Client: The target is a putative response regulator, CheY, from Deinococcus: MRPTLRILLLEPDPGDLLLVQEALSRHPAVAVTCCQCAADVLSALRDPDLTLPHLILMEPYLPKESGVDLIRTIKNDPRSGFIPLIALSSVDDMASVALAYSLGVSSYVLKPSTYKDFEARLDAMLNFWHFAGQHLPVAQ

The starting nanobody is: QVQLVESGGGLVQAGGSLRLSCAASGFTSPIVQIYWYRQAPGKEREWVAAILIPKNRTEYADSVKGRFTISRDNAKNTVYLQMNSLKPEDTAVYYCYVVSLDSYWGQGTQVTVSA

Modelled complex:
């Protein structure tokens, strides 16, 4: 029996959002909060009435605002900084990937070019985090 | 030491063109995005355009689409904003915002478009 994995998702591209949501919906023990912008993410993390996510899944390289600044803000806040943050992006150059890890990203997942590969990669990531959530200590 | 040098502002008649530059130096971490913002007197700062450096992907505010073009000189860490068909409502201080491990604002360059 698996506890429900709570994911906070930031993917403002409507096409990629649909793909991620469909892939996540195949996993019955996952609850997703979808955000459209950095302000939504910060509101969700700072709202005392909302349960914190187990995992943040986000695109770092956003067109209208800096996802890099958002990651920095999340990681520097004692309330949210311990939450694993997984980058999901099509940006694949070594310098950009290294920068994300320097900001405190836990894993960098490249978006593949086909839906089947996209779905399979998200499935693998979710299965890993469900297993880790069952067996890891509560506090890091 | 990080330096941002903005240039290219000035006074121009409506219908004219200007090319703004934002030259970035002294960064020890990769620059990943550069944004242009503007602020007219008595108004809030608004986003104008962005370039995602790894992909050279550009985005524009609706108010400037088709008139403004953001581009980059890969060799010089310099980003340009080509502003064509300028209107009096484009009058503002234009700022670059450079995103790296830390993020930095330029000091701004004045653009004034006369009727």
């Amino acid at each position: 029996m698996r506890p429900t994995l709570r994911i906070l998702l930031l993917e403002p591209d409507p096409g990629d959002l649909l793909l991620v949501q469909e892939a996540l919906s195949r996993h019955p023990a996952v609850a997703v909060t979808c955000c459209q912008c950095a302000a939504d993410v910060l509101s969700a993390l700072r709202d005392p009435d909302l349960t914190l996510p187990h995992l943040i899944l986000m695109e770092p390289y956003l067109p209208k605002e800096s996802g890099v600044d958002l990651i920095r803000t999340i990681k520097n806040d004692p309330r949210s900084g311990f939450i694993p943050l997984i980058a999901l992006s099509s940006v694949d150059d070594m310098a950009s990937v290294a920068l994300a890890y320097s900001l405190g990203v836990s894993s960098y997942v490249l978006k593949p070019s086909t839906y089947k590969d996209f779905e399979a990669r998200l499935d693998a990531m979710l299965n890993f985090w469900h297993f880790a959530g069952q067996h890891l200590p509560v506090a890091q | 030491q990080v330096q941002l040098v903005e240039s290219g502002g000035g006074l121009v008649q409506a219908g004219g063109s200007l090319r703004l530059s934002c030259a970035a130096s002294g960064f020890t971490s990769p620059i990943v995005q550069i944004y242009w913002y503007r602020q007219a007197p008595g108004k809030e700062r608004e986003w104008v355009a962005a370039i995602l450096i790894p992909k050279n992907r550009t985005e524009y505010a609706d108010s400037v689409k088709g008139r403004f073009t953001i581009s980059r000189d890969n060799a010089k860490n310099t980003v340009y904003l080509q502003m064509n068909s300028l209107k009096p409502e484009d009058t503002a201080v234009y700022y670059c915002y450079v995103v790296s491990l830390d993020s930095y604002w330029g000091q701004g360059t004045q653009v004034t478009v006369s009727a």

Where do they meet?

Consultant: The site spans the target's loops at Tyr61 to Ser66 and Ser90 to Asp93, plus helical residues including Val68, Asp69, Arg72, Ser96 and Leu99. All three CDRs and some of the framework face it. Numbering is sequential along each chain, not by an antibody scheme. Every structure and binding change here is a computational prediction, not an observation.

Client: What does phenylalanine in place of Val99 in the binder's CDR3 do?

Consultant: Predicted affinity falls sharply. Valine rests against the target's Ser66 and Val68, whereas this design has no reliable placement on the target. The ring may be too bulky for that space.

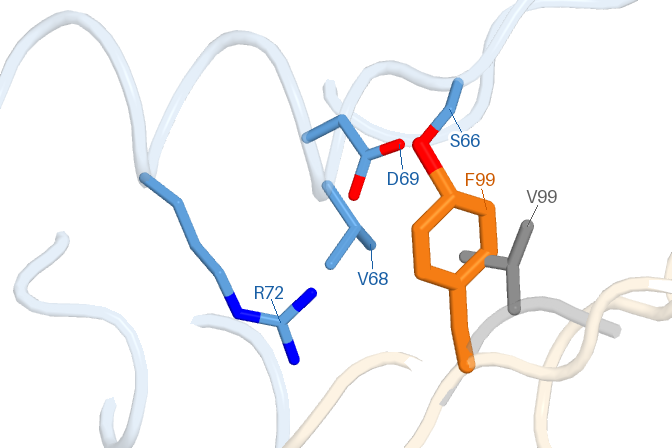
Phenylalanine (orange) in place of Val99 (gray), with target Ser66, Val68, Asp69 and Arg72 in blue. Here and below, any dashes link polar atoms that lie close in one sampled model; the text counts only contacts that most of the models share.

Client: How about asparagine in place of Tyr35, histidine in place of Tyr97 and asparagine in place of Val99?

Consultant: That design badly underperforms the start in silico. Tyr35 in CDR1 hydrogen-bonds to the target's backbone at Leu62, Glu65 and Ser66, Tyr97 bonds to target Asp69, and Val99 supplies nonpolar packing. No dependable complex emerges with the replacements, and no single mutation can be blamed.

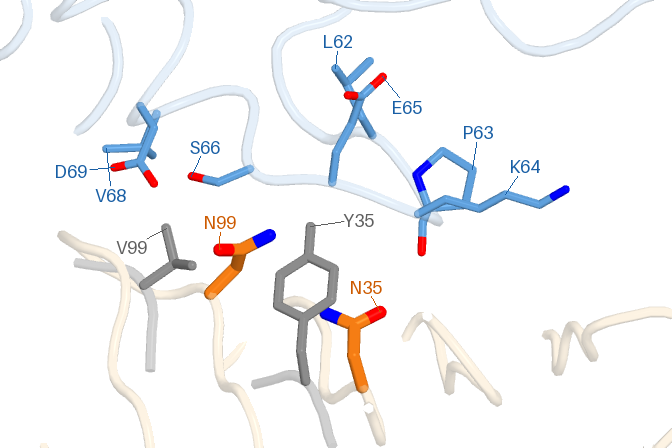
Asparagines in place of Tyr35 and Val99, with target Leu62 to Ser66, Val68 and Asp69.

Client: And aspartate in place of Gln33, threonine in place of Ile34 and proline in place of Leu101?

Consultant: Computed binding goes down steeply. Originally, Gln33 bonds to the backbone of target Leu62, while Ile34 makes no lasting contact. Leu101 lies against target Leu99 and Leu103, and its backbone bonds to target Arg72. Proline could distort that backbone, but the new arrangement is uncertain and the three effects cannot be separated.

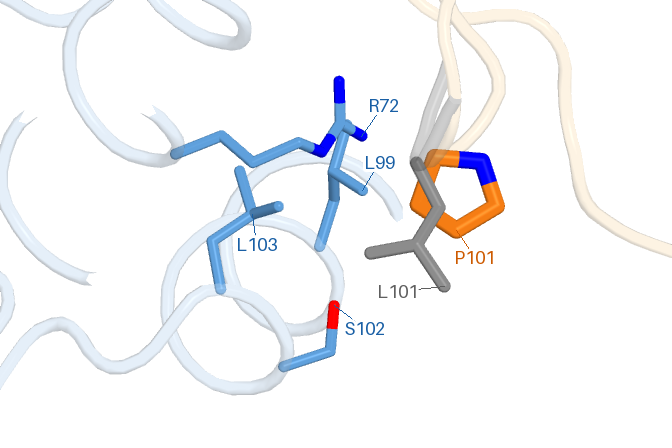
Proline in place of Leu101, with target Arg72, Leu99, Ser102 and Leu103.

Client: What happens with lysine in place of Ser103?

Consultant: This CDR3 mutation is computed to be highly unfavorable. Serine hydrogen-bonds to target Asp69, and although lysine offers that acid an opposite charge, the design finds no convincing fit. The spot probably suits a short hydroxyl better than a long chain.

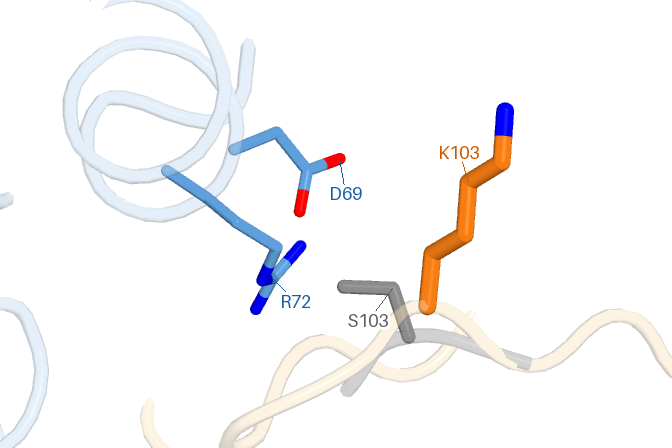
Lysine in place of Ser103, overlaid on the earlier design's pose, with target Asp69 and Arg72.

Client: What about asparagine in place of Pro54, alanine in place of Val99 and phenylalanine in place of Leu101?

Consultant: Predicted affinity falls far below that of the start, which remains the current lead. All three original residues pack against the target: Pro54 at Asp93, Val99 at Ser66 and Val68, and Leu101 at Leu99 and Leu103. Reshaping them together may spoil the fit, though there is no trustworthy structure to show how.

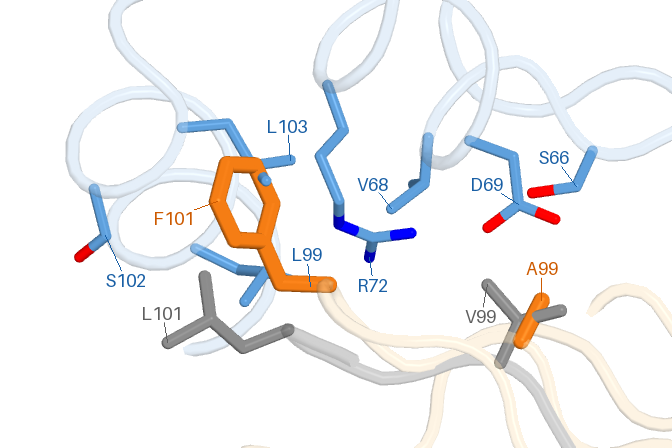
Phenylalanine in place of Leu101 and alanine in place of Val99, overlaid on the earlier pose, with target Ser66, Val68, Leu99 and Leu103.

Client: And methionine in place of Asp102?

Consultant: Computed binding goes up substantially, making this the current lead. Both side chains at this CDR3 position only graze target Arg72, so the contacts do not explain the gain.

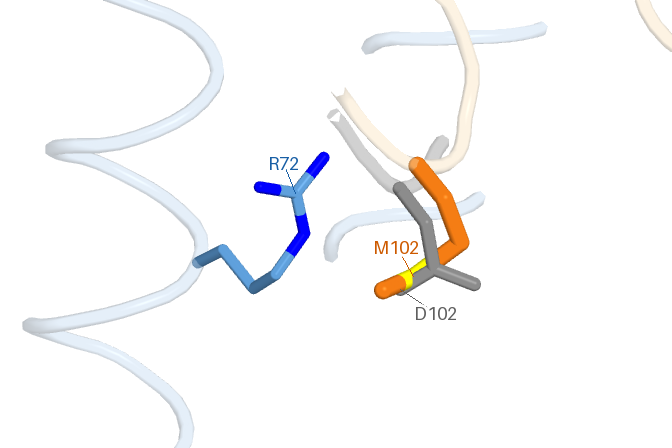
Methionine in place of Asp102, with target Arg72.

Client: With Met102 present, how does lysine in place of Ser103 fare?

Consultant: It greatly underperforms the current lead in silico. Serine's bond to target Asp69 again gives way to an unresolved complex, suggesting that charge alone cannot replace the right geometry.

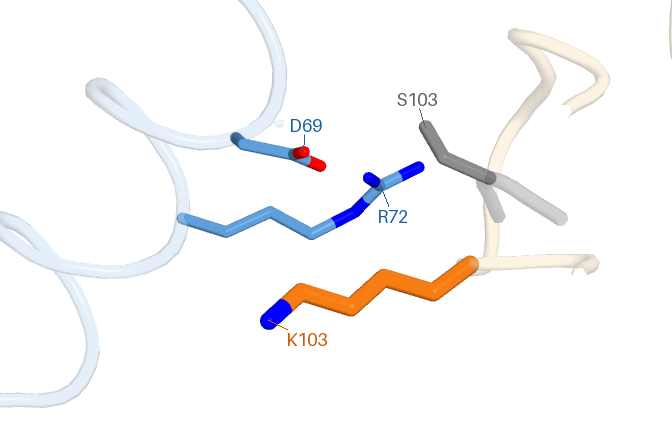
Lysine in place of Ser103, with target Asp69 and Arg72.

Client: In CDR2, what about histidine in place of Leu52?

Consultant: Predicted affinity rises. Leucine leans on target Tyr61; histidine keeps that contact, reaches target Val91 and hydrogen-bonds to target Ser96. A flat ring with polar nitrogens seems to suit this mixed surface. The current lead now carries His52 and Met102.

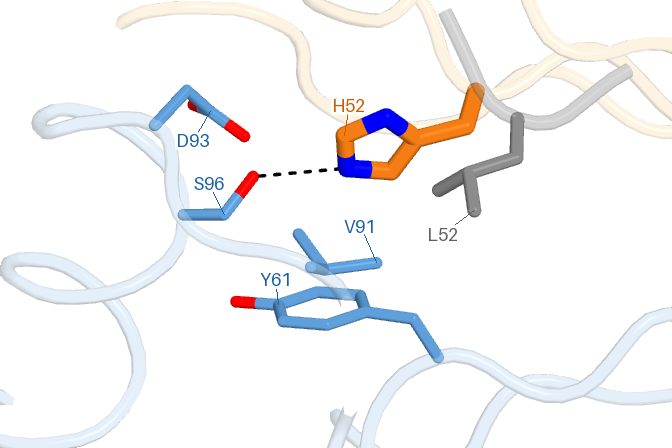
Histidine in place of Leu52, with target Tyr61, Val91, Asp93 and Ser96.

Client: And glycine in place of Ala50, nearby?

Consultant: The mutation is computed to be strongly unfavorable. Alanine just brushes target Pro63, and glycine holds no contact. Elsewhere, Tyr35 loses its packing against target Pro63 and Lys64, and framework Tyr37 loses its bond to the Lys64 backbone, although Leu101 gains contact with target Ser102 and Leu103. Glycine's flexibility may loosen the surface that holds the target loop.

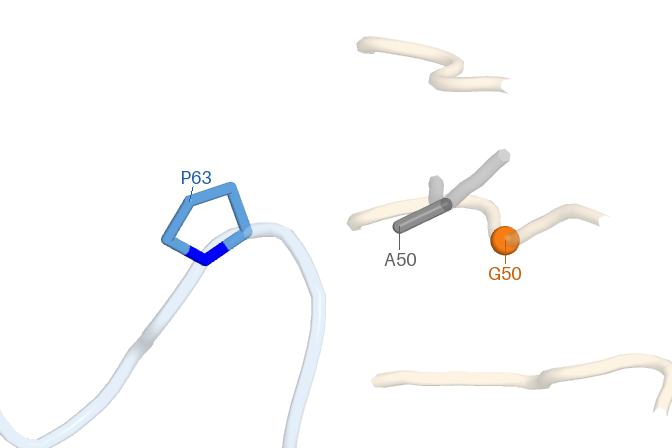
Glycine in place of Ala50, with target Pro63.

Client: What does leucine in place of Met102 do?

Consultant: Computed binding is essentially unchanged, so methionine stays. Either residue only skims target Arg72. The binder's Ser100 loses its backbone bond to that arginine at no evident cost.

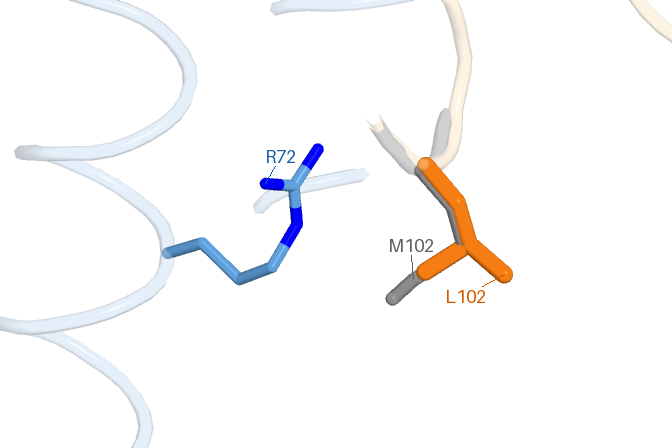
Leucine in place of Met102, with target Arg72.

Client: How about proline in place of Ser100?

Consultant: Predicted affinity falls a long way. The backbone bond to target Arg72 gives way to glancing contacts with target Val68, Arg72 and Leu99, and Tyr35 loses its packing against target Pro63. Since the previous design tolerates losing that bond, proline's constraint on the shape of CDR3 is the likelier cause.

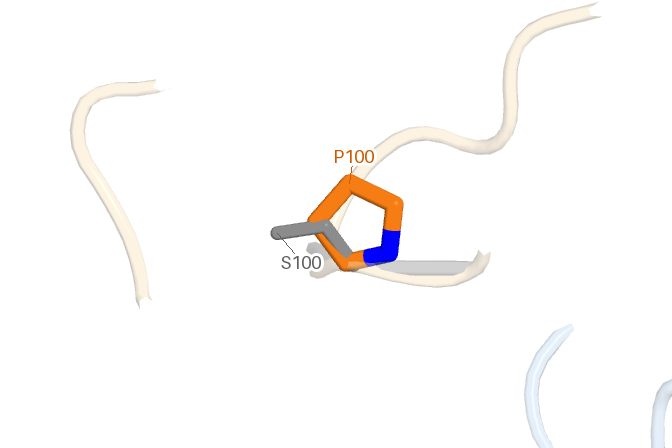
Proline in place of Ser100, with no target residue near enough to draw.

Client: And tyrosine in place of Arg57?

Consultant: Predicted affinity holds about level, and the current lead keeps arginine. This CDR2 residue lightly touches target Ser90 and Val91, while tyrosine brushes only Val91. Neither appears to contribute much from the rim.

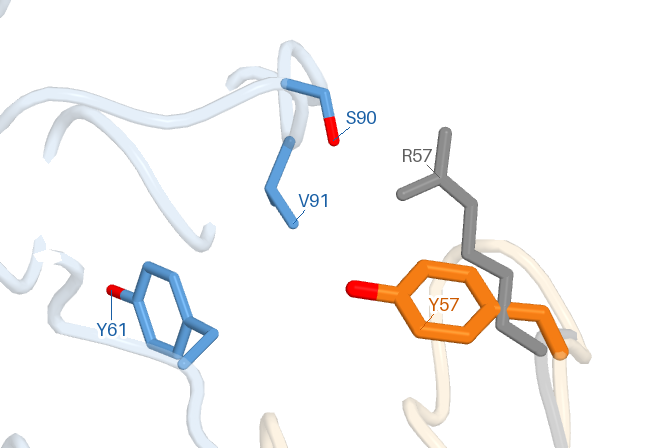
Tyrosine in place of Arg57, with target Tyr61, Ser90 and Val91.

Client: What about glycine in place of Tyr97?

Consultant: Computed binding goes down heavily. This CDR3 tyrosine both packs against and hydrogen-bonds to target Asp69, and glycine does neither. Ser100 also loses its bond to target Arg72. Ser103 picks up bonds to target Ser66 and Asp69, but these apparently cannot replace the ring and its hydroxyl.

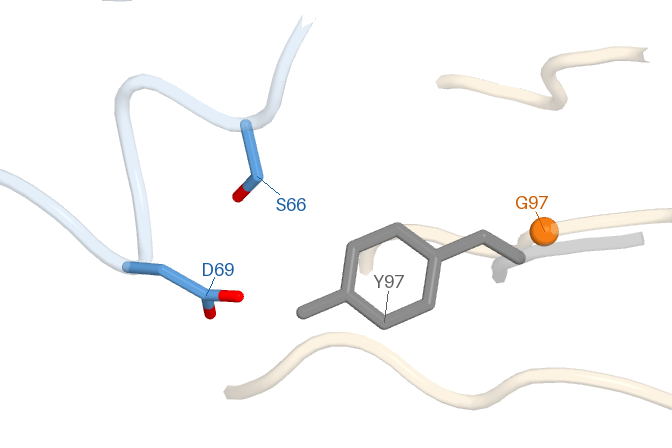
Glycine in place of Tyr97, with target Ser66 and Asp69.

Client: How does histidine in place of Tyr35 do?

Consultant: It underperforms in silico by a wide margin. Tyrosine lies along target Pro63 to Ser66 and bonds to the backbone of Leu62 and Glu65. With histidine, the binder cannot be placed with confidence. The shorter side chain probably cannot reach the same backbone groups.

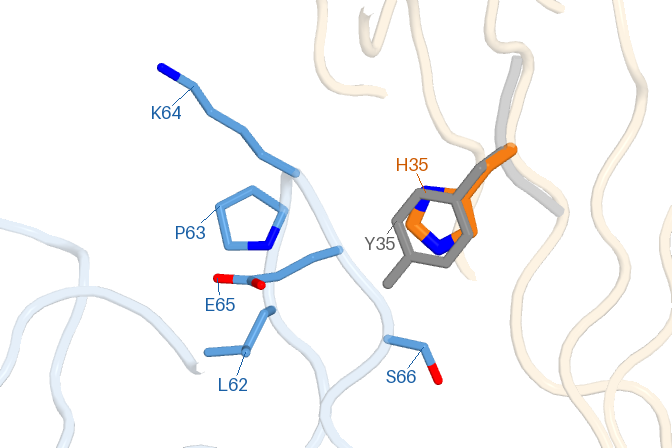
Histidine in place of Tyr35, with target Leu62 to Ser66.

Client: And valine in place of Ile34, aspartate in place of Asn56 and aspartate in place of Met102?

Consultant: This design outperforms the current lead in silico, and all three mutations are kept. Positions 34 in CDR1 and 56 in CDR2 make no stable target contact before or after. Residue 102 still only grazes target Arg72, and Ser100 loses its bond there. The contacts do not account for the gain, and no one mutation earns the credit, particularly as methionine is favored over aspartate when compared alone.

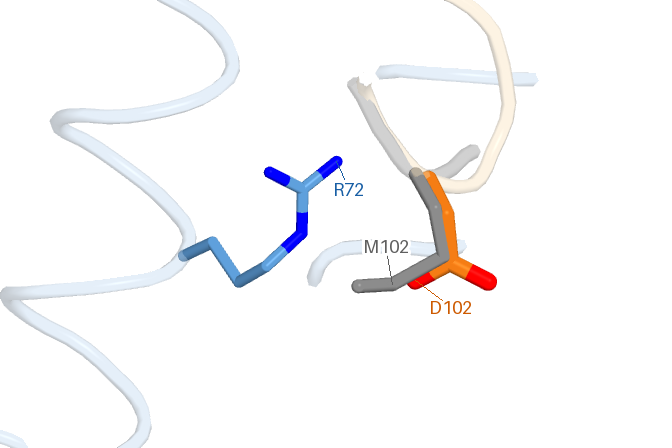
Aspartate in place of Met102, with target Arg72.

Client: Which design is best overall?

Consultant: That one, with predicted affinity far above the start. It carries Val34, His52 and Asp56, with position 102 back to its original aspartate: QVQLVESGGGLVQAGGSLRLSCAASGFTSPIVQVYWYRQAPGKEREWVAAIHIPKDRTEYADSVKGRFTISRDNAKNTVYLQMNSLKPEDTAVYYCYVVSLDSYWGQGTQVTVSA

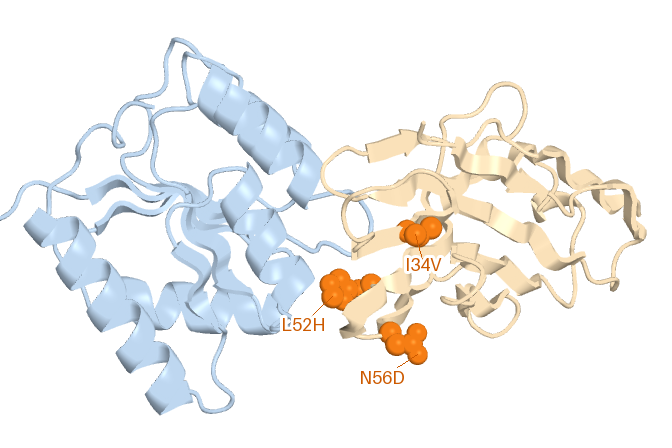
The final complex, with the target pale blue, the binder pale orange and side chains that differ from the start as orange spheres.

Client: So what does this target want from a binder?

Consultant: The predictions favor polar groups that reach the backbone of the target's Leu62 to Glu65 stretch. Tyr35 does this while packing along the loop, supported by Gln33 and framework Tyr37 and Trp47. At target Asp69, they favor the hydroxyls of Tyr97 and Ser103. Aliphatic side chains cover the helices, with Val99 against target Val68, and Val32 and Leu101 against target Leu99. At binder position 52, they prefer histidine, which both packs and bonds to target Ser96.

They argue against a bulky ring at binder position 99, lysine at 103, histidine at 35, proline at 100, and glycine at 50 or 97. Positions 57 and 102 accept more variety, though positions 50 and 102 show that even a residue with little target contact can strongly shift computed binding.